The target is the type I-E CRISPR-associated protein Cse2/CasB from Pseudomonas fluorescens.

Target sequence: MQTSAPKYSSSFAERFVSAVISKCETDTGTAAKLRRAIRSSQEHQAWDFLAKFGIDLEDDYARIQALTVAGAIARSRTMRGAKVNGSMMLGKALAESFDDGVNSNGAIARLRRLVACDTLAEVSTNLRYLLPLIDSRCDQRLDYVRLMHQLRNFPSNPQRIKRQWAMEFYGHPIYETTGEGL

Starting minibinder: MDKLDKGLEIHVEIDDDGKPVKVIVKNLDEDDDEELREFLKYAYLDKSDSEIDVIFKRIKEKNK

Predicted complex (target, then binder):
């Protein structure tokens, strides 16, 4: 049963994340391709899925953002069998992946490496390794829509996004505004 | 055989100091060597490249 939509439609990030979750549930071959596509040498394995969804493969930012999120979803053990996006914020998940939480030197070191990134490509590379670490330790499903919004906004306002991750880590997140216009 | 359809999976157990104590890898193939090596360098913040190489070789041996 479908209810009427409110006055505005789902964001691009919501539609993309939903499409990835659905495809990973229904098509194990595509899920495997998305997992492999995180590697630059295997990126082409995701191109038909991304292009069919409407990702401009000539736009480096859009392509990197989509590959990062799709690969993360496809690789996530907590997202296996999932029908919907999770609610766990990245910075909070990082803190909760360590027994001492925000007081863990290991957690703090990894937050510092993430916020030291200057470019979207550096963020994507960091998340490629940070997300499996979190996935092995945190049993809650990440909010990949929030992450997608953050990655889409990072090139234009990296310091704001970094502050969001730091505040998530320390337990004081900022409510996310609609970032589609950035 | 469709081993290549599954893609690399990594699971990490971390101690109280944030250091990995066990890394379990599934679906590793030869094309994954660079990615696994870089993950290990990321995960083991205080280890030298030679120590990472030892860990990497041990994982490769267990996954044959």
């Amino acid at each position: 049963m479908q209810t009427s939509a409110p006055k505005y439609s789902s964001s691009f990030a919501e539609r993309f994340v939903s499409a990835v979750i659905s495809k990973c549930e229904t098509d194990t071959g595509t899920a495997a391709k998305l997992r492999r596509a995180i590697r630059s040498s295997q990126e082409h394995q995701a191109w038909d899925f991304l292009a069919k969804f409407g990702i401009d493969l000539e736009d480096d930012y859009a392509r990197i953002q989509a590959l990062t999120v799709a690969g993360a979803i496809a690789r996530s053990r907590t997202m296996r069998g999932a029908k919907v996006n999770g609610s766990m914020m990245l910075g909070k998940a990082l803190a909760e992946s360590f027994d001492d939480g925000v007081n863990s030197n290991g957690a703090i070191a990894r937050l510092r490496r993430l916020v030291a990134c200057d470019t979207l490509a550096e963020v994507s590379t960091n998340l490629r390794y940070l997300l499996p670490l979190i996935d092995s330790r945190c049993d809650q499903r990440l909010d990949y829509v929030r992450l997608m919004h953050q990655l889409r906004n990072f090139p234009s306002n990296p310091q704001r996004i970094k502050r969001q991750w730091a505040m998530e880590f320390y337990g004081h997140p900022i409510y996310e505004t609609t970032g589609e216009g950035l | 055989m469709d081993k290549l359809d599954k893609g690399l999976e990594i699971h990490v157990e971390i101690d109280d100091d944030g250091k990995p104590v066990k890394v379990i890898v599934k679906n590793l193939d030869e094309d994954d060597d660079e990615e696994l090596r870089e993950f290990l360098k990321y995960a083991y913040l205080d280890k030298s490249d030679s120590e990472i190489d030892v860990i990497f070789k041990r994982i490769k041996e267990k996954n044959k």

All structures and outcomes here are computed predictions rather than measurements, so real binding may differ.

What happens with E35->L? In the starting design, our first parent, E35 sits on the binder's first helix, where it rests against target R39 and forms salt bridges with R39 and R75.

Result: The mutant ranks about level with the parent, which stays in place. Leucine gives up the salt bridges and settles against target I38, R128 and Y129, while binder L4 loses a backbone hydrogen bond to target R36. The new packing may roughly repay the lost polar contacts.

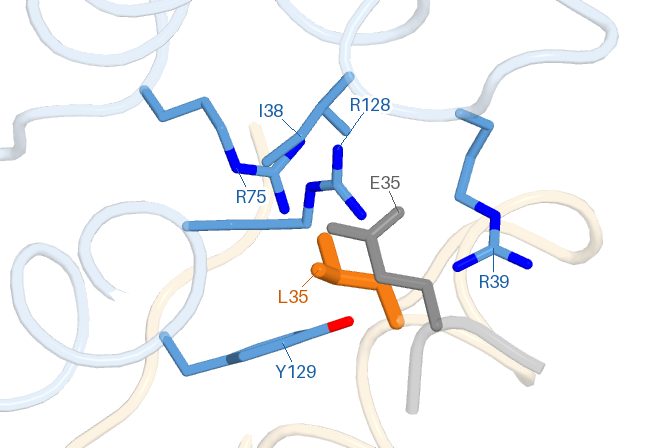
E35->L near target I38, R39, R75, R128 and Y129, with the old side chain gray, the new one orange and target residues blue. Dashes in these pictures mark polar contacts in a single prediction; the description keeps to bonds found in a majority of the models.

How does F39->K fare? F39, a turn further along the binder helix, lays its ring against target Y129 and P132.

Result: The calculation strongly disfavors it. No reliable pose emerges, so there are no new contacts to inspect. A flexible, charged lysine is probably a poor substitute for a flat hydrophobic ring on this surface.

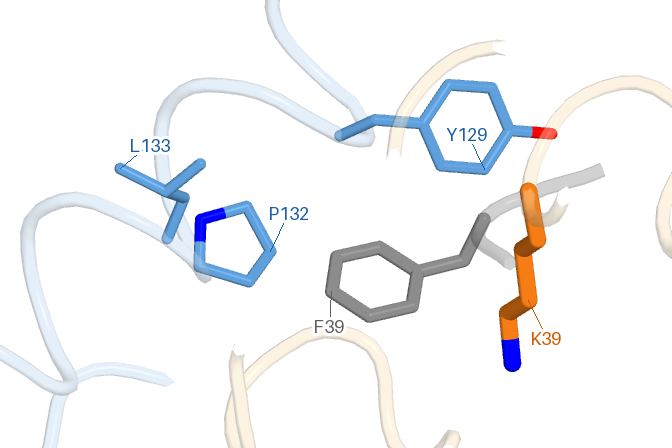
F39->K beside target Y129, P132 and L133.

What about F39->H? This keeps a ring at the binder position facing target Y129 and P132, but makes it smaller and more polar.

Result: This mutant ranks lower than the parent, again without a dependable pose. The drop is smaller than with lysine, suggesting that a ring has some value but that size and hydrophobicity matter too.

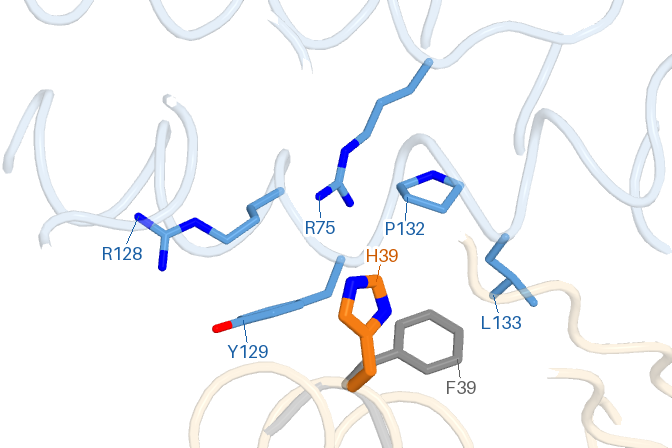
F39->H with target R75, R128, Y129, P132 and L133.

What does I10->Y do? I10 lies on the binder's first strand and only grazes target P132.

Result: The modelled interaction gets stronger, and this mutant becomes the parent. Y10 packs against target P132, and binder Y42 gains contact with target L133. Backbone hydrogen bonds from binder L4 to target R36 and binder V12 to target S136 disappear, as does the packing of binder E35 on target R39. Aromatic rings sit well against proline, which may outweigh those losses.

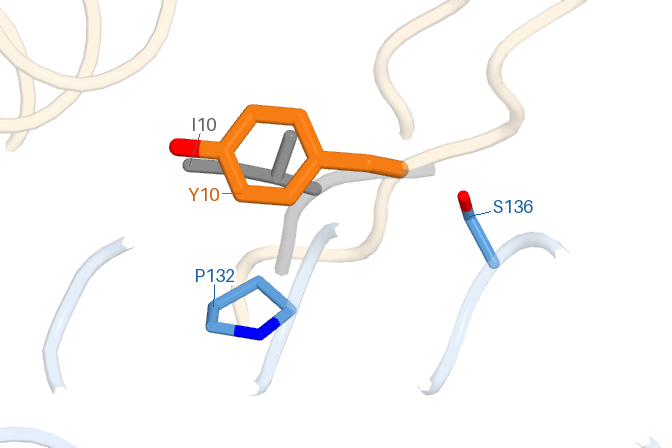
I10->Y next to target P132 and S136.

Where does F39->R land? Binder F39 now touches target L133 as well as Y129 and P132. Arginine offers a flat but positively charged group on a long stem.

Result: It ranks far lower and cannot be placed with confidence. All three replacements are more polar than phenylalanine, so this patch seems to prefer a nonpolar partner. The target's nearby arginines may further penalize positive charge.

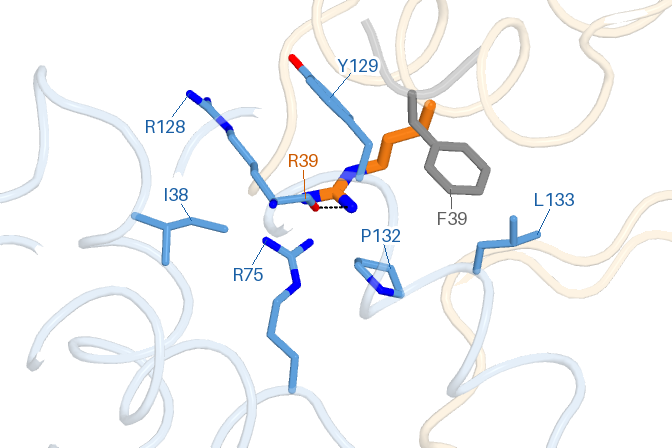
F39->R among target I38, R75, R128, Y129, P132 and L133.

What is the effect of V12->D? On the binder's first strand, V12 nestles against target L133 and S136 and makes a backbone hydrogen bond to R137.

Result: The modelled interaction gets much weaker, and the pose is uncertain. Burying a carboxylate against leucine is likely costly, and aspartate also tends to suit a strand less well than valine does.

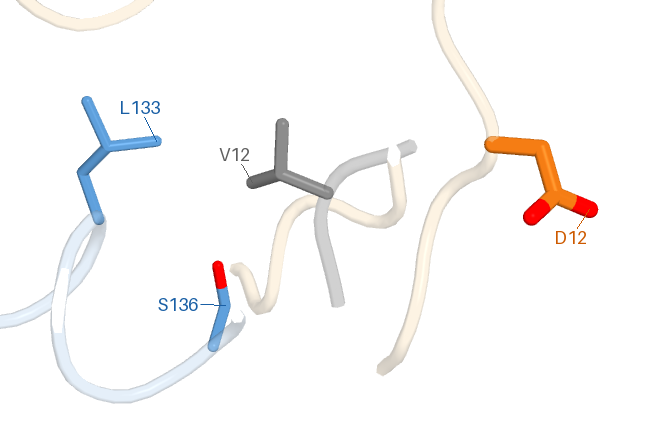
V12->D laid onto the parent's pose, with target L133 and S136.

How does the calculation treat Y42->R? From the binder helix, Y42 contacts target R110, Y129, L130 and L133, with a backbone hydrogen bond to R110.

Result: The mutant is heavily disfavored. Arginine retains only the contact with target Y129. It probably cannot cover the two leucines as a ring does, and it brings positive charge close to target R110 and R113.

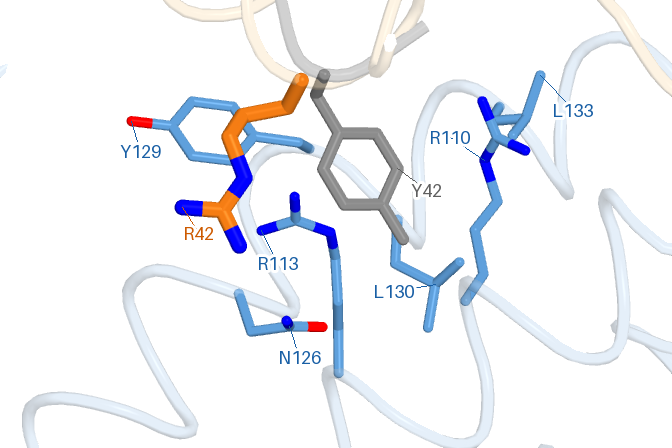
Y42->R surrounded by target R110, R113, N126, Y129, L130 and L133.

What comes of A43->H? This small residue in the binder helix engages target R110 through a backbone hydrogen bond.

Result: It ranks far below the parent, and the binder shifts on the target. H43 hydrogen-bonds to target R110 and touches L133. Binder Y10 moves from target P132 to Y129, while binder I14 and D16 pick up target L133 and S104, respectively. Binder E9 loses its salt bridge to target R80, and binder K6 its backbone hydrogen bond to target R35. The added bulk may force a rearrangement that costs more than it gains.

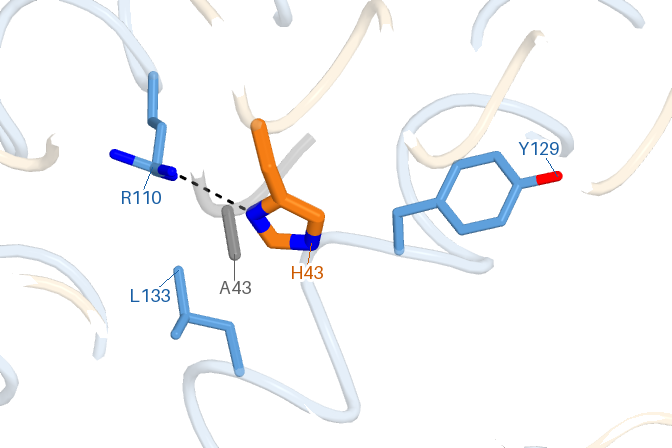
A43->H alongside target R110, Y129 and L133.

What follows from D2->E? The edit lengthens an acidic side chain in the binder's opening loop, where D2 has no lasting contact with the target.

Result: The ranking is essentially unchanged, and the parent stays. E2 finds no consistent partner either, which likely explains the tie. Elsewhere, binder D5 gains a salt bridge with target R36, and binder Y42 loses touch with target L133.

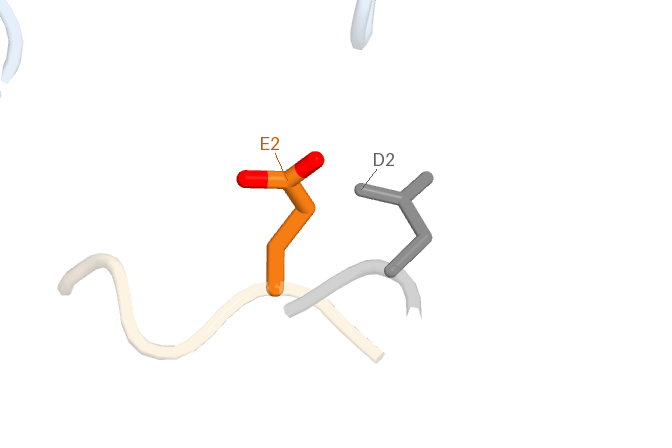
D2->E with the parent laid onto the new pose and no target residue near enough to draw.

How does E9->I compare with the parent? E9 reaches from the binder's first strand to form a salt bridge with target R80.

Result: The modelled interaction weakens sharply. Isoleucine merely brushes target R80 and has no charge to offer it. Although isoleucine generally suits strands, the ion pair appears to matter much more here.

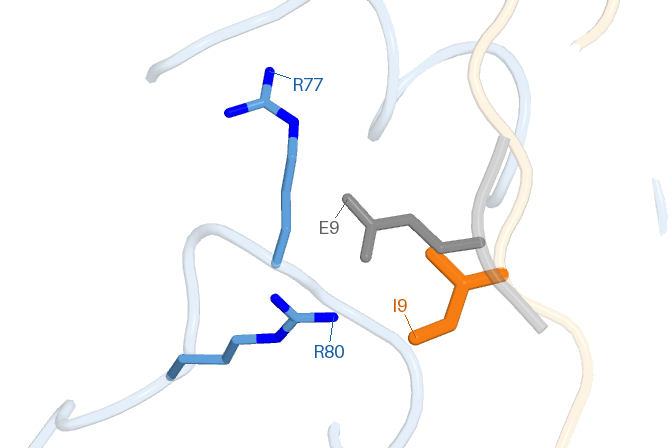
E9->I facing target R77 and R80.

What does E38->I change? E38, on the binder helix, leans on target Y129, and the edit makes it branched and hydrophobic.

Result: The calculation disfavors the mutant. The isoleucine still touches target Y129, so the contacts do not explain the drop. Losing a negative charge near an arginine-rich surface is one possible cause.

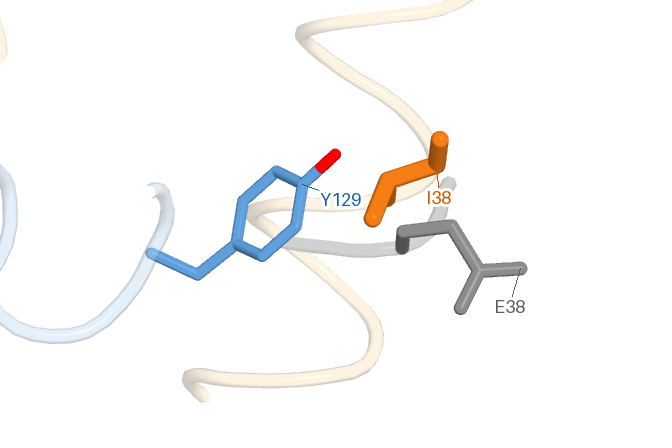
E38->I against target Y129.

And L45->E? L45 lies in the loop after the binder's first helix, resting against target R110 and R113.

Result: This mutant ranks higher and becomes the parent, now carrying both Y10 and E45. Glutamate keeps the packing against target R110 and adds a salt bridge to it. Leucine could offer arginine only surface contact, whereas glutamate also complements its charge, which plausibly accounts for the gain.

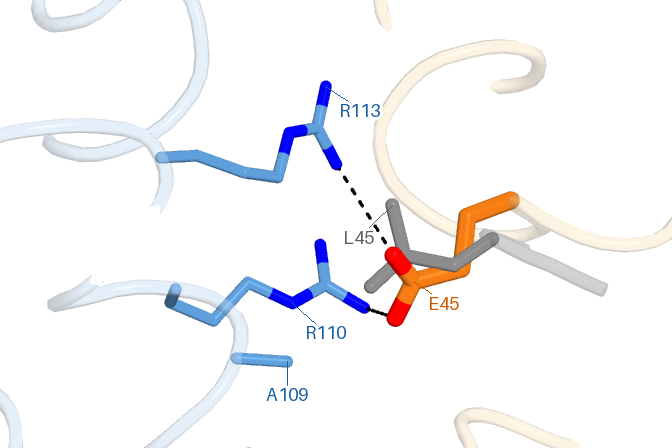
L45->E near target A109, R110 and R113.

What happens with L8->I? Binder L8, a loop residue just ahead of the first strand, makes only glancing contact with target R75.

Result: The two rank about the same, so the edit is not kept. Isoleucine meets target R75 just as lightly, and moving a branch point probably matters little with so slight a contact.

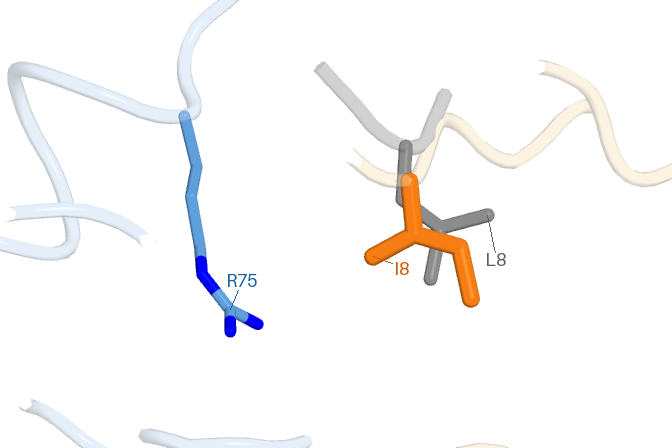
L8->I beside target R75.

How does A43->Y turn out? It places a large aromatic ring on the binder helix residue whose backbone hydrogen bond reaches target R110.

Result: The modelled interaction gets weaker. Y43 keeps that bond and contacts target L133, but its binder neighbor Y42 loses contact with the same leucine. Binder V12 gains a backbone hydrogen bond to target S136 and packing on R137. As with histidine, a larger side chain seems to reach the leucine only by disturbing existing contacts.

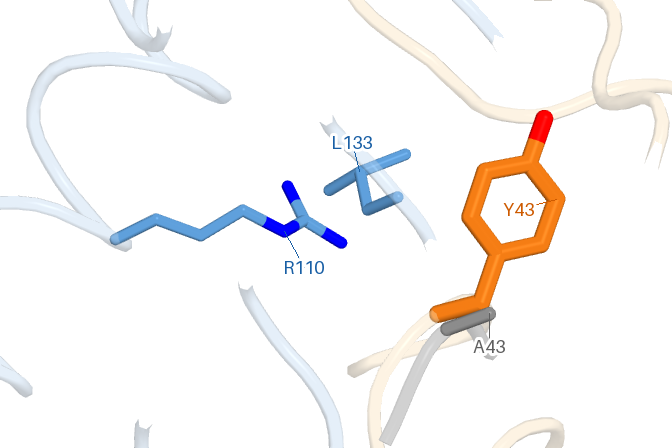
A43->Y with target R110 and L133.

What about I14->M? I14, on the binder's first strand, sits against target F98 and R137.

Result: The calculation favors this mutant, and it takes over as parent. Methionine keeps both contacts and adds target L133. Binder K6 also gains a backbone hydrogen bond to target R80, and the backbones of binder D17 and target G106 form another. A longer, unbranched side chain may fit this hydrophobic patch more closely.

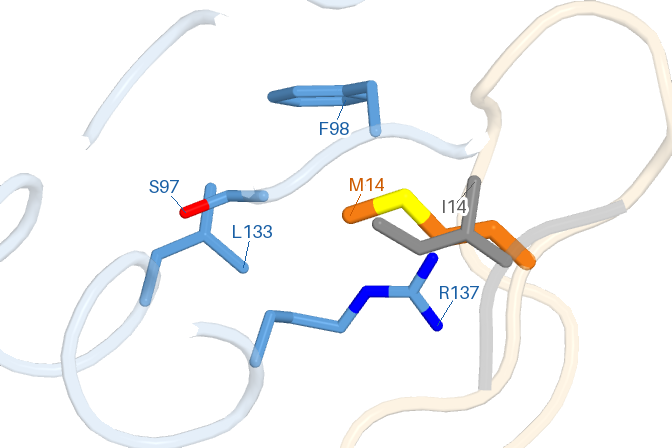
I14->M among target S97, F98, L133 and R137.

Where does Y42->E rank? Binder Y42 now packs against target R110, R113, Y129, L130 and L133 and retains its backbone hydrogen bond to R110. The edit puts an acid into this mix of basic and hydrophobic neighbors.

Result: It ranks far lower, with no trustworthy pose. Since either charge is strongly disfavored here, the ring's broad packing is probably what counts.

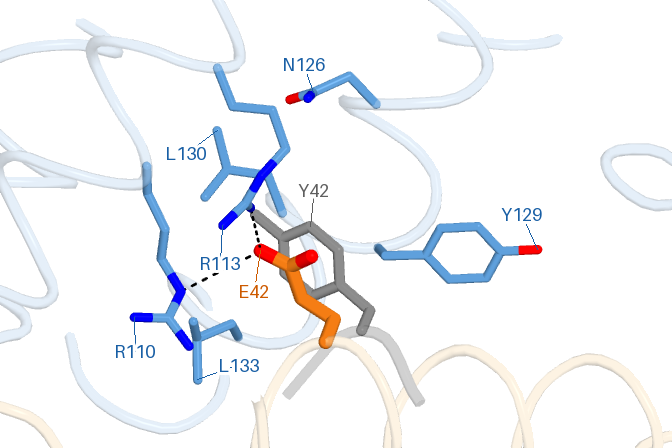
Y42->E with target R110, R113, N126, Y129, L130 and L133.

The best design overall is I10->Y + I14->M + L45->E. It ranks far higher than the start, and its interface is predicted with confidence.

Final sequence: MDKLDKGLEYHVEMDDDGKPVKVIVKNLDEDDDEELREFLKYAYEDKSDSEIDVIFKRIKEKNK

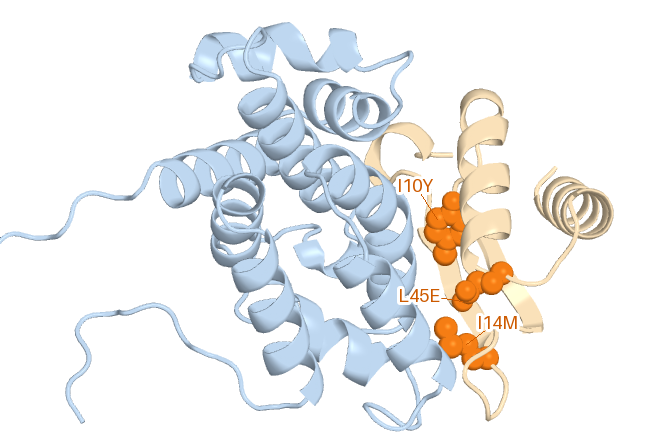
The final complex, with the target pale blue, the binder pale orange and the side chains changed from the start as orange spheres.

The predictions favor a binder that covers the target's hydrophobic patch of F98, Y129, L130, P132 and L133. From the binder helix, that means the aromatic rings of F39 and Y42. From the strand, it means a tyrosine at position 10 to meet the proline, a compact hydrophobic residue at 12 and a longer, flexible one such as methionine at 14.

Around that patch, the predictions favor acids facing the target's arginines: binder E9 with target R80, and binder E45 with target R110 and R113. Binder E38 is also preferred over isoleucine, for less clear reasons. Binder D32 and E35 both pair with target R39, though the former is untested and the latter can become leucine with little computed effect. Conservative edits at binder positions 2 and 8 make little difference.

The edits to avoid, by these predictions, put charge at binder positions 12, 39 or 42, make the ring at 39 more polar, swap the acid at 9 for a hydrophobic residue, or replace the small alanine at 43 with a bulky ring.